The surface covered by the binder lay along a helix and a neighbouring strand of the target, a bacterial S-adenosylmethionine decarboxylase proenzyme. The binder was a 120-residue nanobody with binding loops CDR1, CDR2 and CDR3. Binding was never measured; all structures and outcomes came from a predictive model.

Target: MPEHSPVGRHILLELSGCSAALLRSEEQLECLLVEGARAGGATVVSSHFHGFEPQGVSGVVVIAESHVTIHTWPEHGYAAVDVFTCGEHLVADCVGDEVVARLRADHVKRTVVNRAPAGSDVLPPVSQNVEGACYA

Starting nanobody: DVQLVESGGGLVQAGGSLGLSCAASGTISIRGPWGWYRQAPGKQREMVATSLLSGSLIYADSAKGRFTISRDNAKNTVYLQMNSLKPEDTAVYYCNYDNRKNDEYTYLYWGQGTQVTVSS

The two are predicted to dock like this:
């Protein structure tokens, strides 16, 4: 675990414009999220998905680094996804990108939350790769 | 900021091939999805192919088996090779990437687009 890194990186994704048929499909969603987590560099441990009446799916993929979750509203073409990993934020970002691409969202809003134990007075350095200059 | 310049569009007969390119300037590296969208007259813009940082390549169903996305990091360029073109592929093709300037939302950069016309 790198020194001064947050304990975890939690990415919240608001996915809009998704196919209603896909968002109703428990089996397809499980496959897409498991494959997306693997493609993003996570090690999948297990998964559990539940379909609701009259529609909608809630599911979790447990990964060695924590989890990926989803809840869908097919009637709005909307899915709420979160990706949580401890350690390297790159894995969380990559998993998020894989899930967004596989769900074929028209629009995505992304919020990042750093997670750390109470009493952590020093925030780990946030990756400065968005500009590139901070790594030179 | 990053500027995207698409090239390679034009007129081609059905069944033909066309290669598109998109050169990015102003940055050392792309750290998000980088790919191609298209918009046909009267339709919404749709994803065609996207290259993810992980190395995954994602294609729309209409493009699978016919189109190939690739990137050349030394030239800071992404490419779309389009084979077996159909009149339905006629559209303005846009390059875009997500540069991740703001952690709260995705900030997408778009080029001005290049016209692809496939005649029957």
């Amino acid at each position: 675990m790198p020194e001064h890194s947050p304990v975890g990186r939690h990415i919240l994704l608001e996915l809009s414009g998704c196919s209603a048929a896909l968002l109703r499909s428990e089996e397809q969603l499980e496959c897409l999220l498991v494959e997306g987590a693997r493609a993003g560099g996570a090690t999948v441990v297990s998964s559990h998905f539940h379909g609701f009446e009259p529609q909608g799916v809630s599911g979790v993929v447990v990964i060695a680094e924590s989890h990926v979750t989803i809840h869908t509203w097919p009637e709005h073409g909307y899915a709420a996804v979160d990706v949580f990993t401890c350690g390297e934020h790159l894995v969380a970002d990559c998993v998020g990108d894989e899930v967004v691409a596989r769900l074929r969202a028209d629009h995505v809003k992304r919020t990042v939350v750093n997670r750390a134990p109470a009493g952590s007075d020093v925030l780990p350095p946030v990756s400065q790769n968005v500009e590139g200059a901070c790594y030179a | 900021d990053v500027q995207l310049v698409e090239s390679g569009g034009g007129l081609v007969q059905a069944g033909g091939s066309l290669g598109l390119s998109c050169a990015a300037s102003g940055t050392i590296s792309i750290r998000g999805p980088w790919g191609w969208y298209r918009q046909a007259p009267g339709k919404q813009r749709e994803m065609v192919a996207t290259s993810l940082l992980s190395g995954s390549l994602i294609y729309a169903d209409s493009a699978k088996g016919r189109f190939t996305i690739s990137r050349d990091n030394a030239k800071n360029t992404v490419y779309l090779q389009m084979n077996s073109l159909k009149p339905e592929d006629t559209a303005v093709y846009y390059c875009n990437y997500d540069n991740r300037k703001n952690d709260e939302y995705t900030y997408l950069y778009w080029g001005q687009g290049t016209q692809v016309t496939v005649s029957s």

Residues were numbered sequentially along each chain, and belong to the binder unless marked as the target's. Each candidate was made from, and compared with, the best design so far, called the working design.

If P33→I went ahead in CDR1, the working design was predicted to remain by far the better binder. P33 had rested against target D97 on the helix, whereas the isoleucine candidate could not be placed reliably. Proline's compact ring may have both fitted this spot and held the loop in shape.

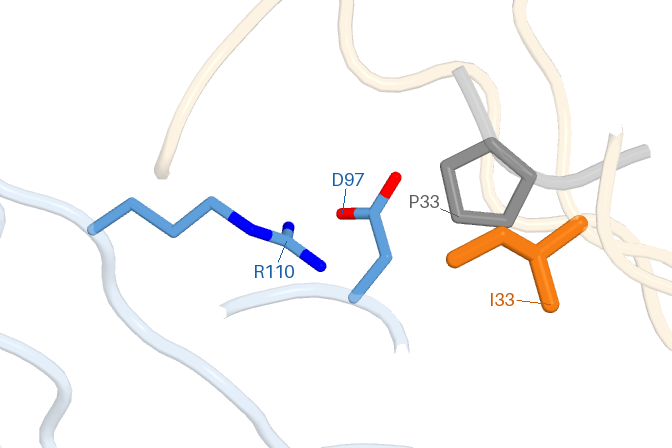
P33→I near target D97 and R110, with the old side chain gray, the new one orange and target residues blue. Each close-up shows one of several predicted models, with close polar atoms joined by dashes; the description keeps to bonds found in a majority of the models.

Per the model, E104→Y in CDR3 probably left affinity unchanged. A backbone hydrogen bond between E104 and target R110 gave way to glancing contact with target R110, T111 and V112. Y59 lost its backbone hydrogen bond to target R104, while K64 moved away from that arginine's like charge. Losses and relief may have balanced, and the swap was not kept.

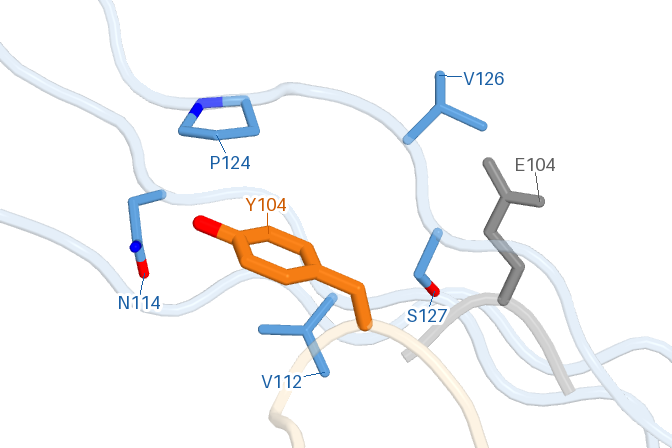
E104→Y near target V112, N114, P124, V126 and S127, with the old binder laid onto the new pose.

With L108→H in CDR3, the modelled association seemed to improve, and this candidate became the working design. Neither leucine nor histidine touched the target steadily, but the pose shifted and Y105 came to lie against target K109. The benefit was presumably indirect, through the way the loop sat on the strand.

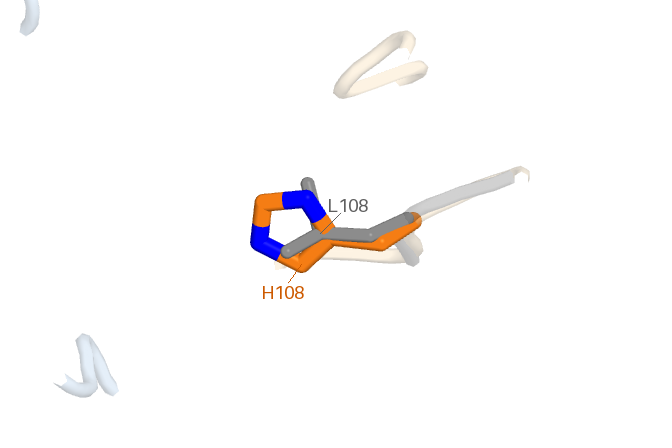
L108→H, with no target residue near enough to be drawn.

D98→Q in CDR3 was flagged by the model as probably looser than the working design. Neither side chain had a steady target contact. The pose moved, giving D103 a salt bridge to target R9 but taking Y105 off target K109. Aspartate may have helped position the loop, and it was retained.

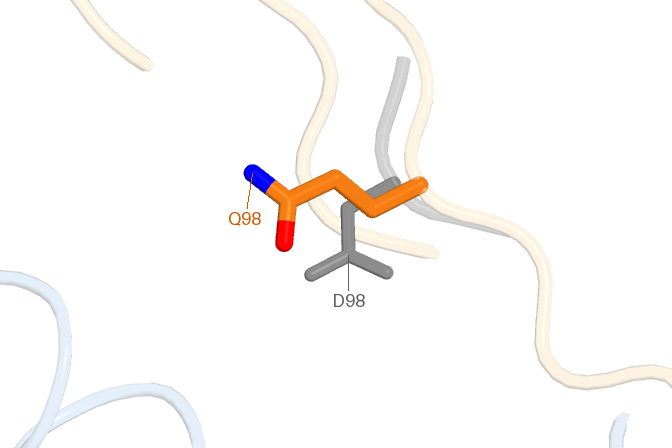
D98→Q, with no target residue within drawing distance.

Had S56→I in CDR2 and T106→W in CDR3 gone ahead, predicted binding would have fallen far below that of the working design. S56 had hydrogen-bonded to target E98, and T106 had leaned on target R110; the candidate found no dependable pose. Isoleucine lacks serine's hydroxyl and tryptophan needs far more room than threonine, so either swap could have been responsible.

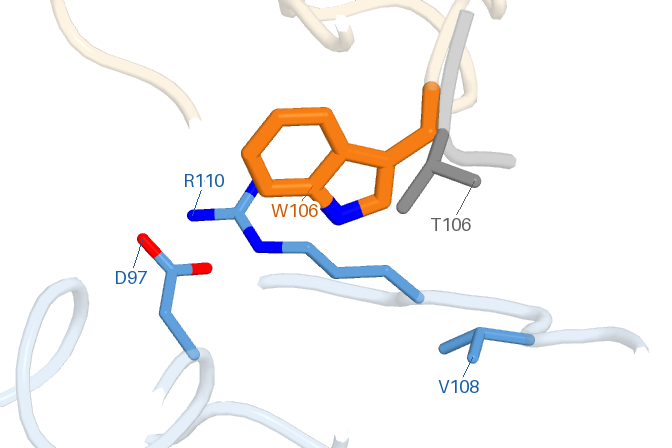
T106→W near target D97, V108 and R110, with the candidate laid onto the earlier pose.

According to the model, I58→F in CDR2 probably raised affinity, and the swap was carried forward. Isoleucine had touched target A101, while phenylalanine covered both A101 and R102 on the target helix. Its broad ring plausibly suited the alanine methyl and the arginine's hydrocarbon stem. The accompanying shift in pose also separated K64 from the like charge of target R104.

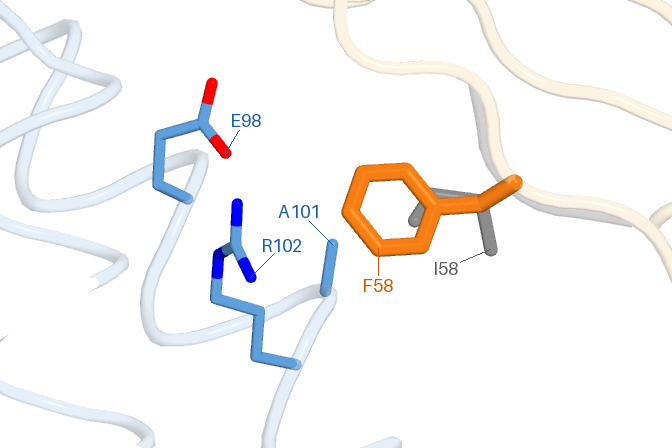
I58→F near target E98, A101 and R102, with the old binder laid onto the new pose.

With S54→D in CDR2, the computed association seemed to deteriorate sharply. Serine had hydrogen-bonded to target E98, and with aspartate no credible pose emerged. Replacing a hydrogen-bond donor with a carboxylate likely set two negative charges against each other.

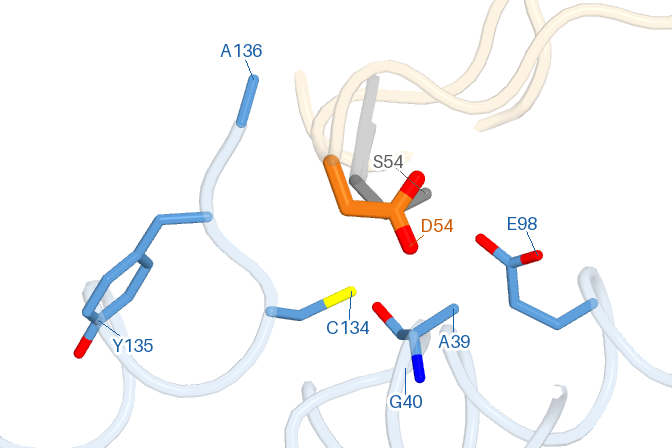
S54→D near target A39, G40, E98 and Y135, with the candidate laid onto the earlier pose.

The CDR3 pair K101→P and D103→N was flagged as probably tighter in the prediction, and both swaps entered the working design. K101's backbone hydrogen bond to target R9 was lost, with proline only brushing target R110. However, where D103 had grazed target V112, asparagine paired backbone to backbone with target R110 and hydrogen-bonded to target T111. In the shifted pose, N102 bonded to the backbone of target V112, Y105 met target V108, and R31 met target C134. A stiffer loop bearing a neutral amide may have aligned better with the strand, though neither swap was tested alone.

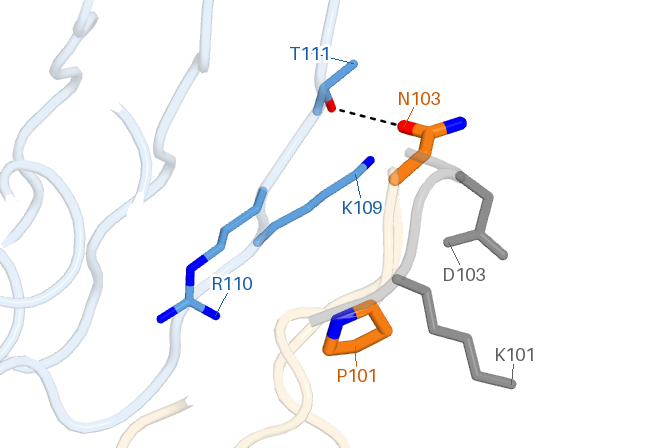
D103→N and K101→P near target K109, R110 and T111, with the old binder laid onto the new pose.

If D98→E and T106→N were adopted, binding was expected to fall short of the working design's. D98 by now formed a salt bridge with target R110, whereas the longer glutamate sat near the like charge of target D97. T106 had hydrogen-bonded to the backbone of target V108; asparagine instead bonded to and lay against target R110. The pose shifted, costing R31 its contact with target C134, R100 its packing against target D97, and N102 its bond to target V112. Repulsion and poorer strand pairing were both plausible causes.

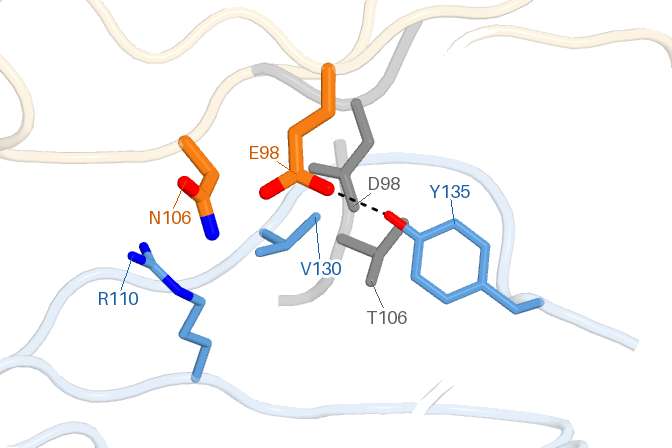
T106→N and D98→E near target R110, V130 and Y135, with the old binder laid onto the new pose.

Per the model, N102→R in CDR3 probably lowered affinity. Asparagine had lain against target V112 and bonded to its backbone, while arginine made the equivalent contacts with target V126. E104 regained a backbone bond with target R110, but contacts were lost between N103 and target T111, Y105 and target V108, and R31 and target C134. The longer side chain may have disturbed the loop's fit along the strand.

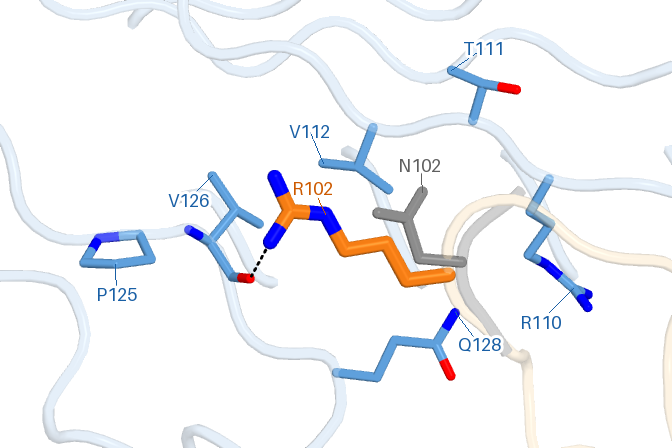
N102→R near target R110, T111, V112, P125, V126 and Q128.

With L53→P in CDR2, the predicted association appeared to weaken greatly. Leucine had nestled against target L90 and C94, whereas proline made no lasting contact. The pose shifted and R31 left target C134. Beyond the lost packing, proline's restricted backbone and missing amide hydrogen may have distorted the loop that presented S54 and S56 to the helix.

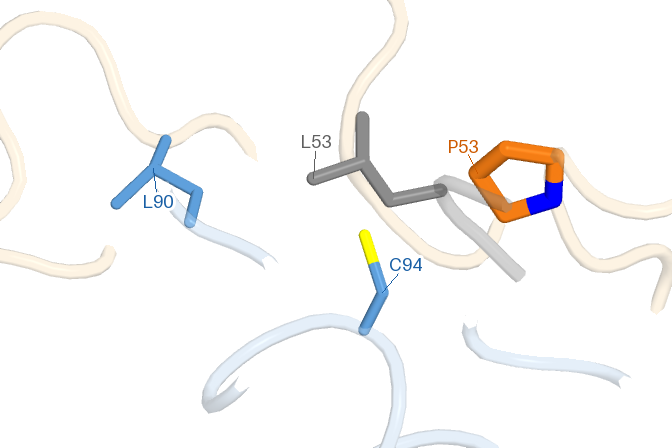
L53→P near target L90 and C94.

S56→T with F58→I in CDR2 was flagged by the model as probably looser than the working design. Threonine preserved the hydrogen bond to target E98 and added packing against it. Isoleucine only skimmed target A101, giving up phenylalanine's reach to target R102. The contacts pointed to the missing ring as the likelier cause, although the swaps were not separated.

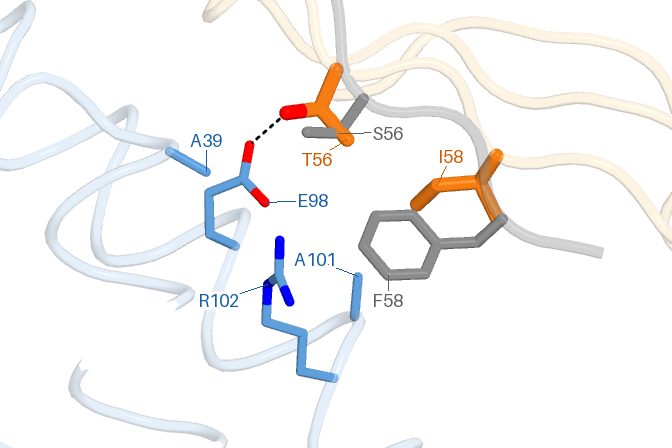
S56→T and F58→I near target A39, E98, A101 and R102.

Had R100→K and N103→G gone ahead in CDR3, the working design would have remained the better predicted binder. Lysine kept arginine's salt bridge to target D97 and its contact with target R110, but no longer packed against the aspartate. Glycine lost N103's hydrogen bonds to target R110 and T111, touching the strand only lightly. As the pose moved, D98's salt bridge to target R110, N102's bond to target V112 and R31's contact with target C134 also disappeared. Glycine's flexibility may have loosened the loop, but lysine could have contributed.

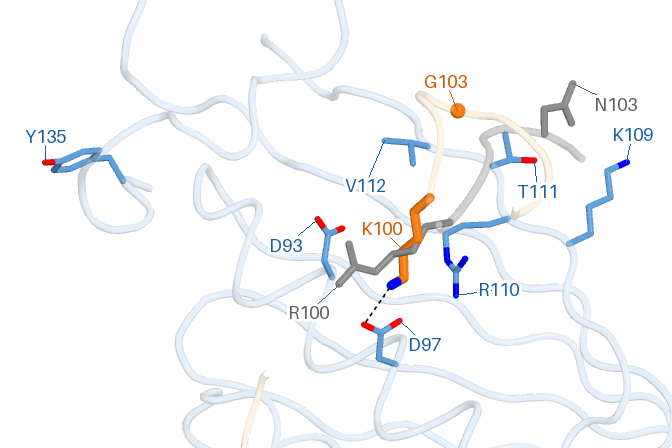
R100→K and N103→G near target D93, D97, R110, T111 and V112.

By the model's estimate, F58→L probably cut affinity severely. Leucine scarcely reached target A101, where phenylalanine had spanned target A101 and R102. The binder shifted, bringing L52 against target A101 and S54 against target C134, while P33 and L52 left target D97 and R31 left target C134. This lone swap suggested that the ring's size and flat shape, beyond simple hydrophobicity, helped seat CDR2.

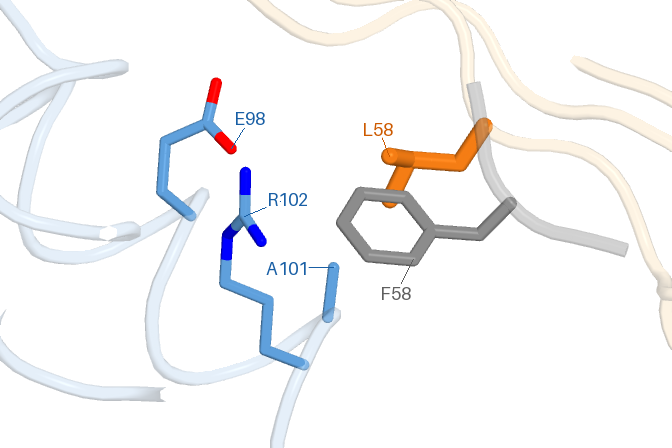
F58→L near target E98, A101 and R102.

With L53→E in CDR2 and T106→D in CDR3, the modelled association seemed to strengthen, and both swaps were kept. Glutamate retained only a trace of leucine's contact with target L90 and C94. Binder D106 exchanged threonine's bonds to the backbone of target V108 for a hydrogen bond and packing with target H107. R100 gained a salt bridge to target D93 while ceasing to pack against target D97, and R31 left target C134. The new polar contacts may have outweighed these losses, but neither swap could be credited alone.

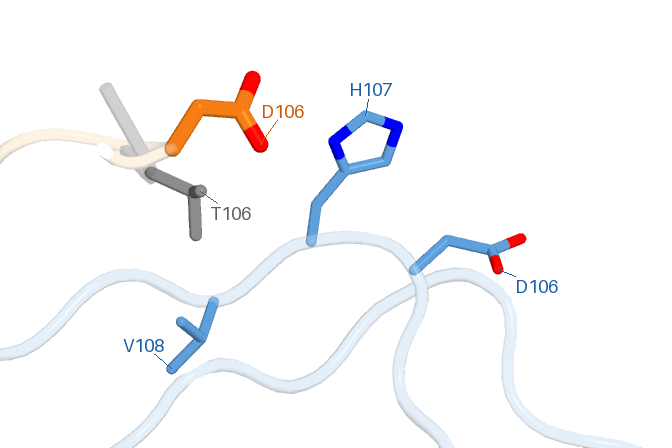
Binder T106→D near target D106, H107 and V108.

D98→L with E104→T in CDR3 was flagged in the prediction as probably far looser than the working design. Leucine gave up D98's salt bridge to target R110 and lay against target Y135. E104 had hovered by target V108, K109 and R110, whereas threonine met target V126 in a different pose altogether. Losing the charge pair may have unseated CDR3, although threonine's share was unresolved.

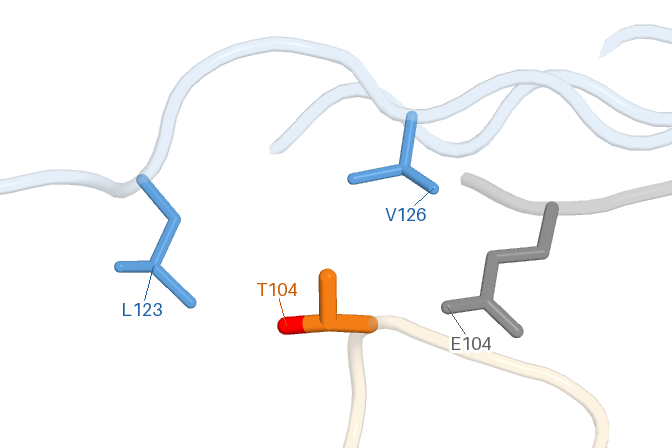
E104→T near target L123 and V126, with the old binder laid onto the new pose.

If G32→A in CDR1 and L52→V in CDR2 went ahead, the working design was expected to stay much the stronger binder. G32 had lightly touched target D97, and L52 had pressed against target D97 and E98; the candidate had no trustworthy placement. An added methyl may have crowded CDR1, or the shorter valine may have fallen short of the helix.

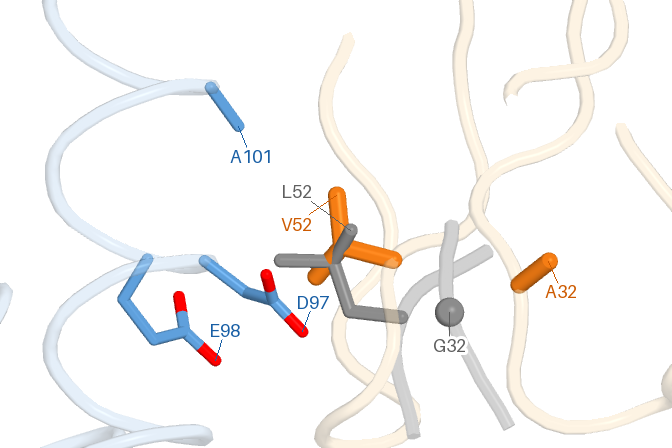
L52→V and G32→A near target D97, E98 and A101.

The best design overall carried L53→E, I58→F, K101→P, D103→N, T106→D and L108→H. It was predicted to bind far better than the starting nanobody, with a confidently modelled interface.

Final nanobody: DVQLVESGGGLVQAGGSLGLSCAASGTISIRGPWGWYRQAPGKQREMVATSLESGSLFYADSAKGRFTISRDNAKNTVYLQMNSLKPEDTAVYYCNYDNRPNNEYDYHYWGQGTQVTVSS

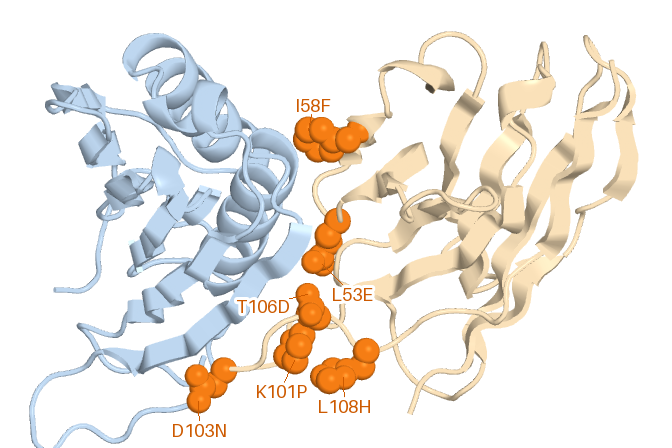
The final complex, with the target pale blue, the binder pale orange and side chains differing from the start as orange spheres.

On the target helix, the predictions favored close packing from P33 and L52 around target D97, small hydroxyl donors at binder positions 54 and 56 for target E98, and an aromatic ring at 58 across target A101 and R102. Between helix and strand, they favored complementary charges, with R100 facing target D93 and D97, and D98 facing target R110. Along the strand, they favored asparagines at 102 and 103 hydrogen-bonding to target R110 through V112, Y105 lying over target E14 and H107 through K109, and aspartate at 106 meeting target H107. Binder H108, and possibly P101, seemed to help indirectly.

The predictions disfavored an acid at binder position 54, isoleucine at 33, aliphatic replacements for the ring at 58, arginine at 102 and every candidate that replaced D98. Position 53 accommodated glutamate, at least alongside T106→D, but not proline. Isoleucine at 56, tryptophan at 106, glycine at 103, alanine at 32 and valine at 52 also warranted caution, though each appeared only in a pair of swaps.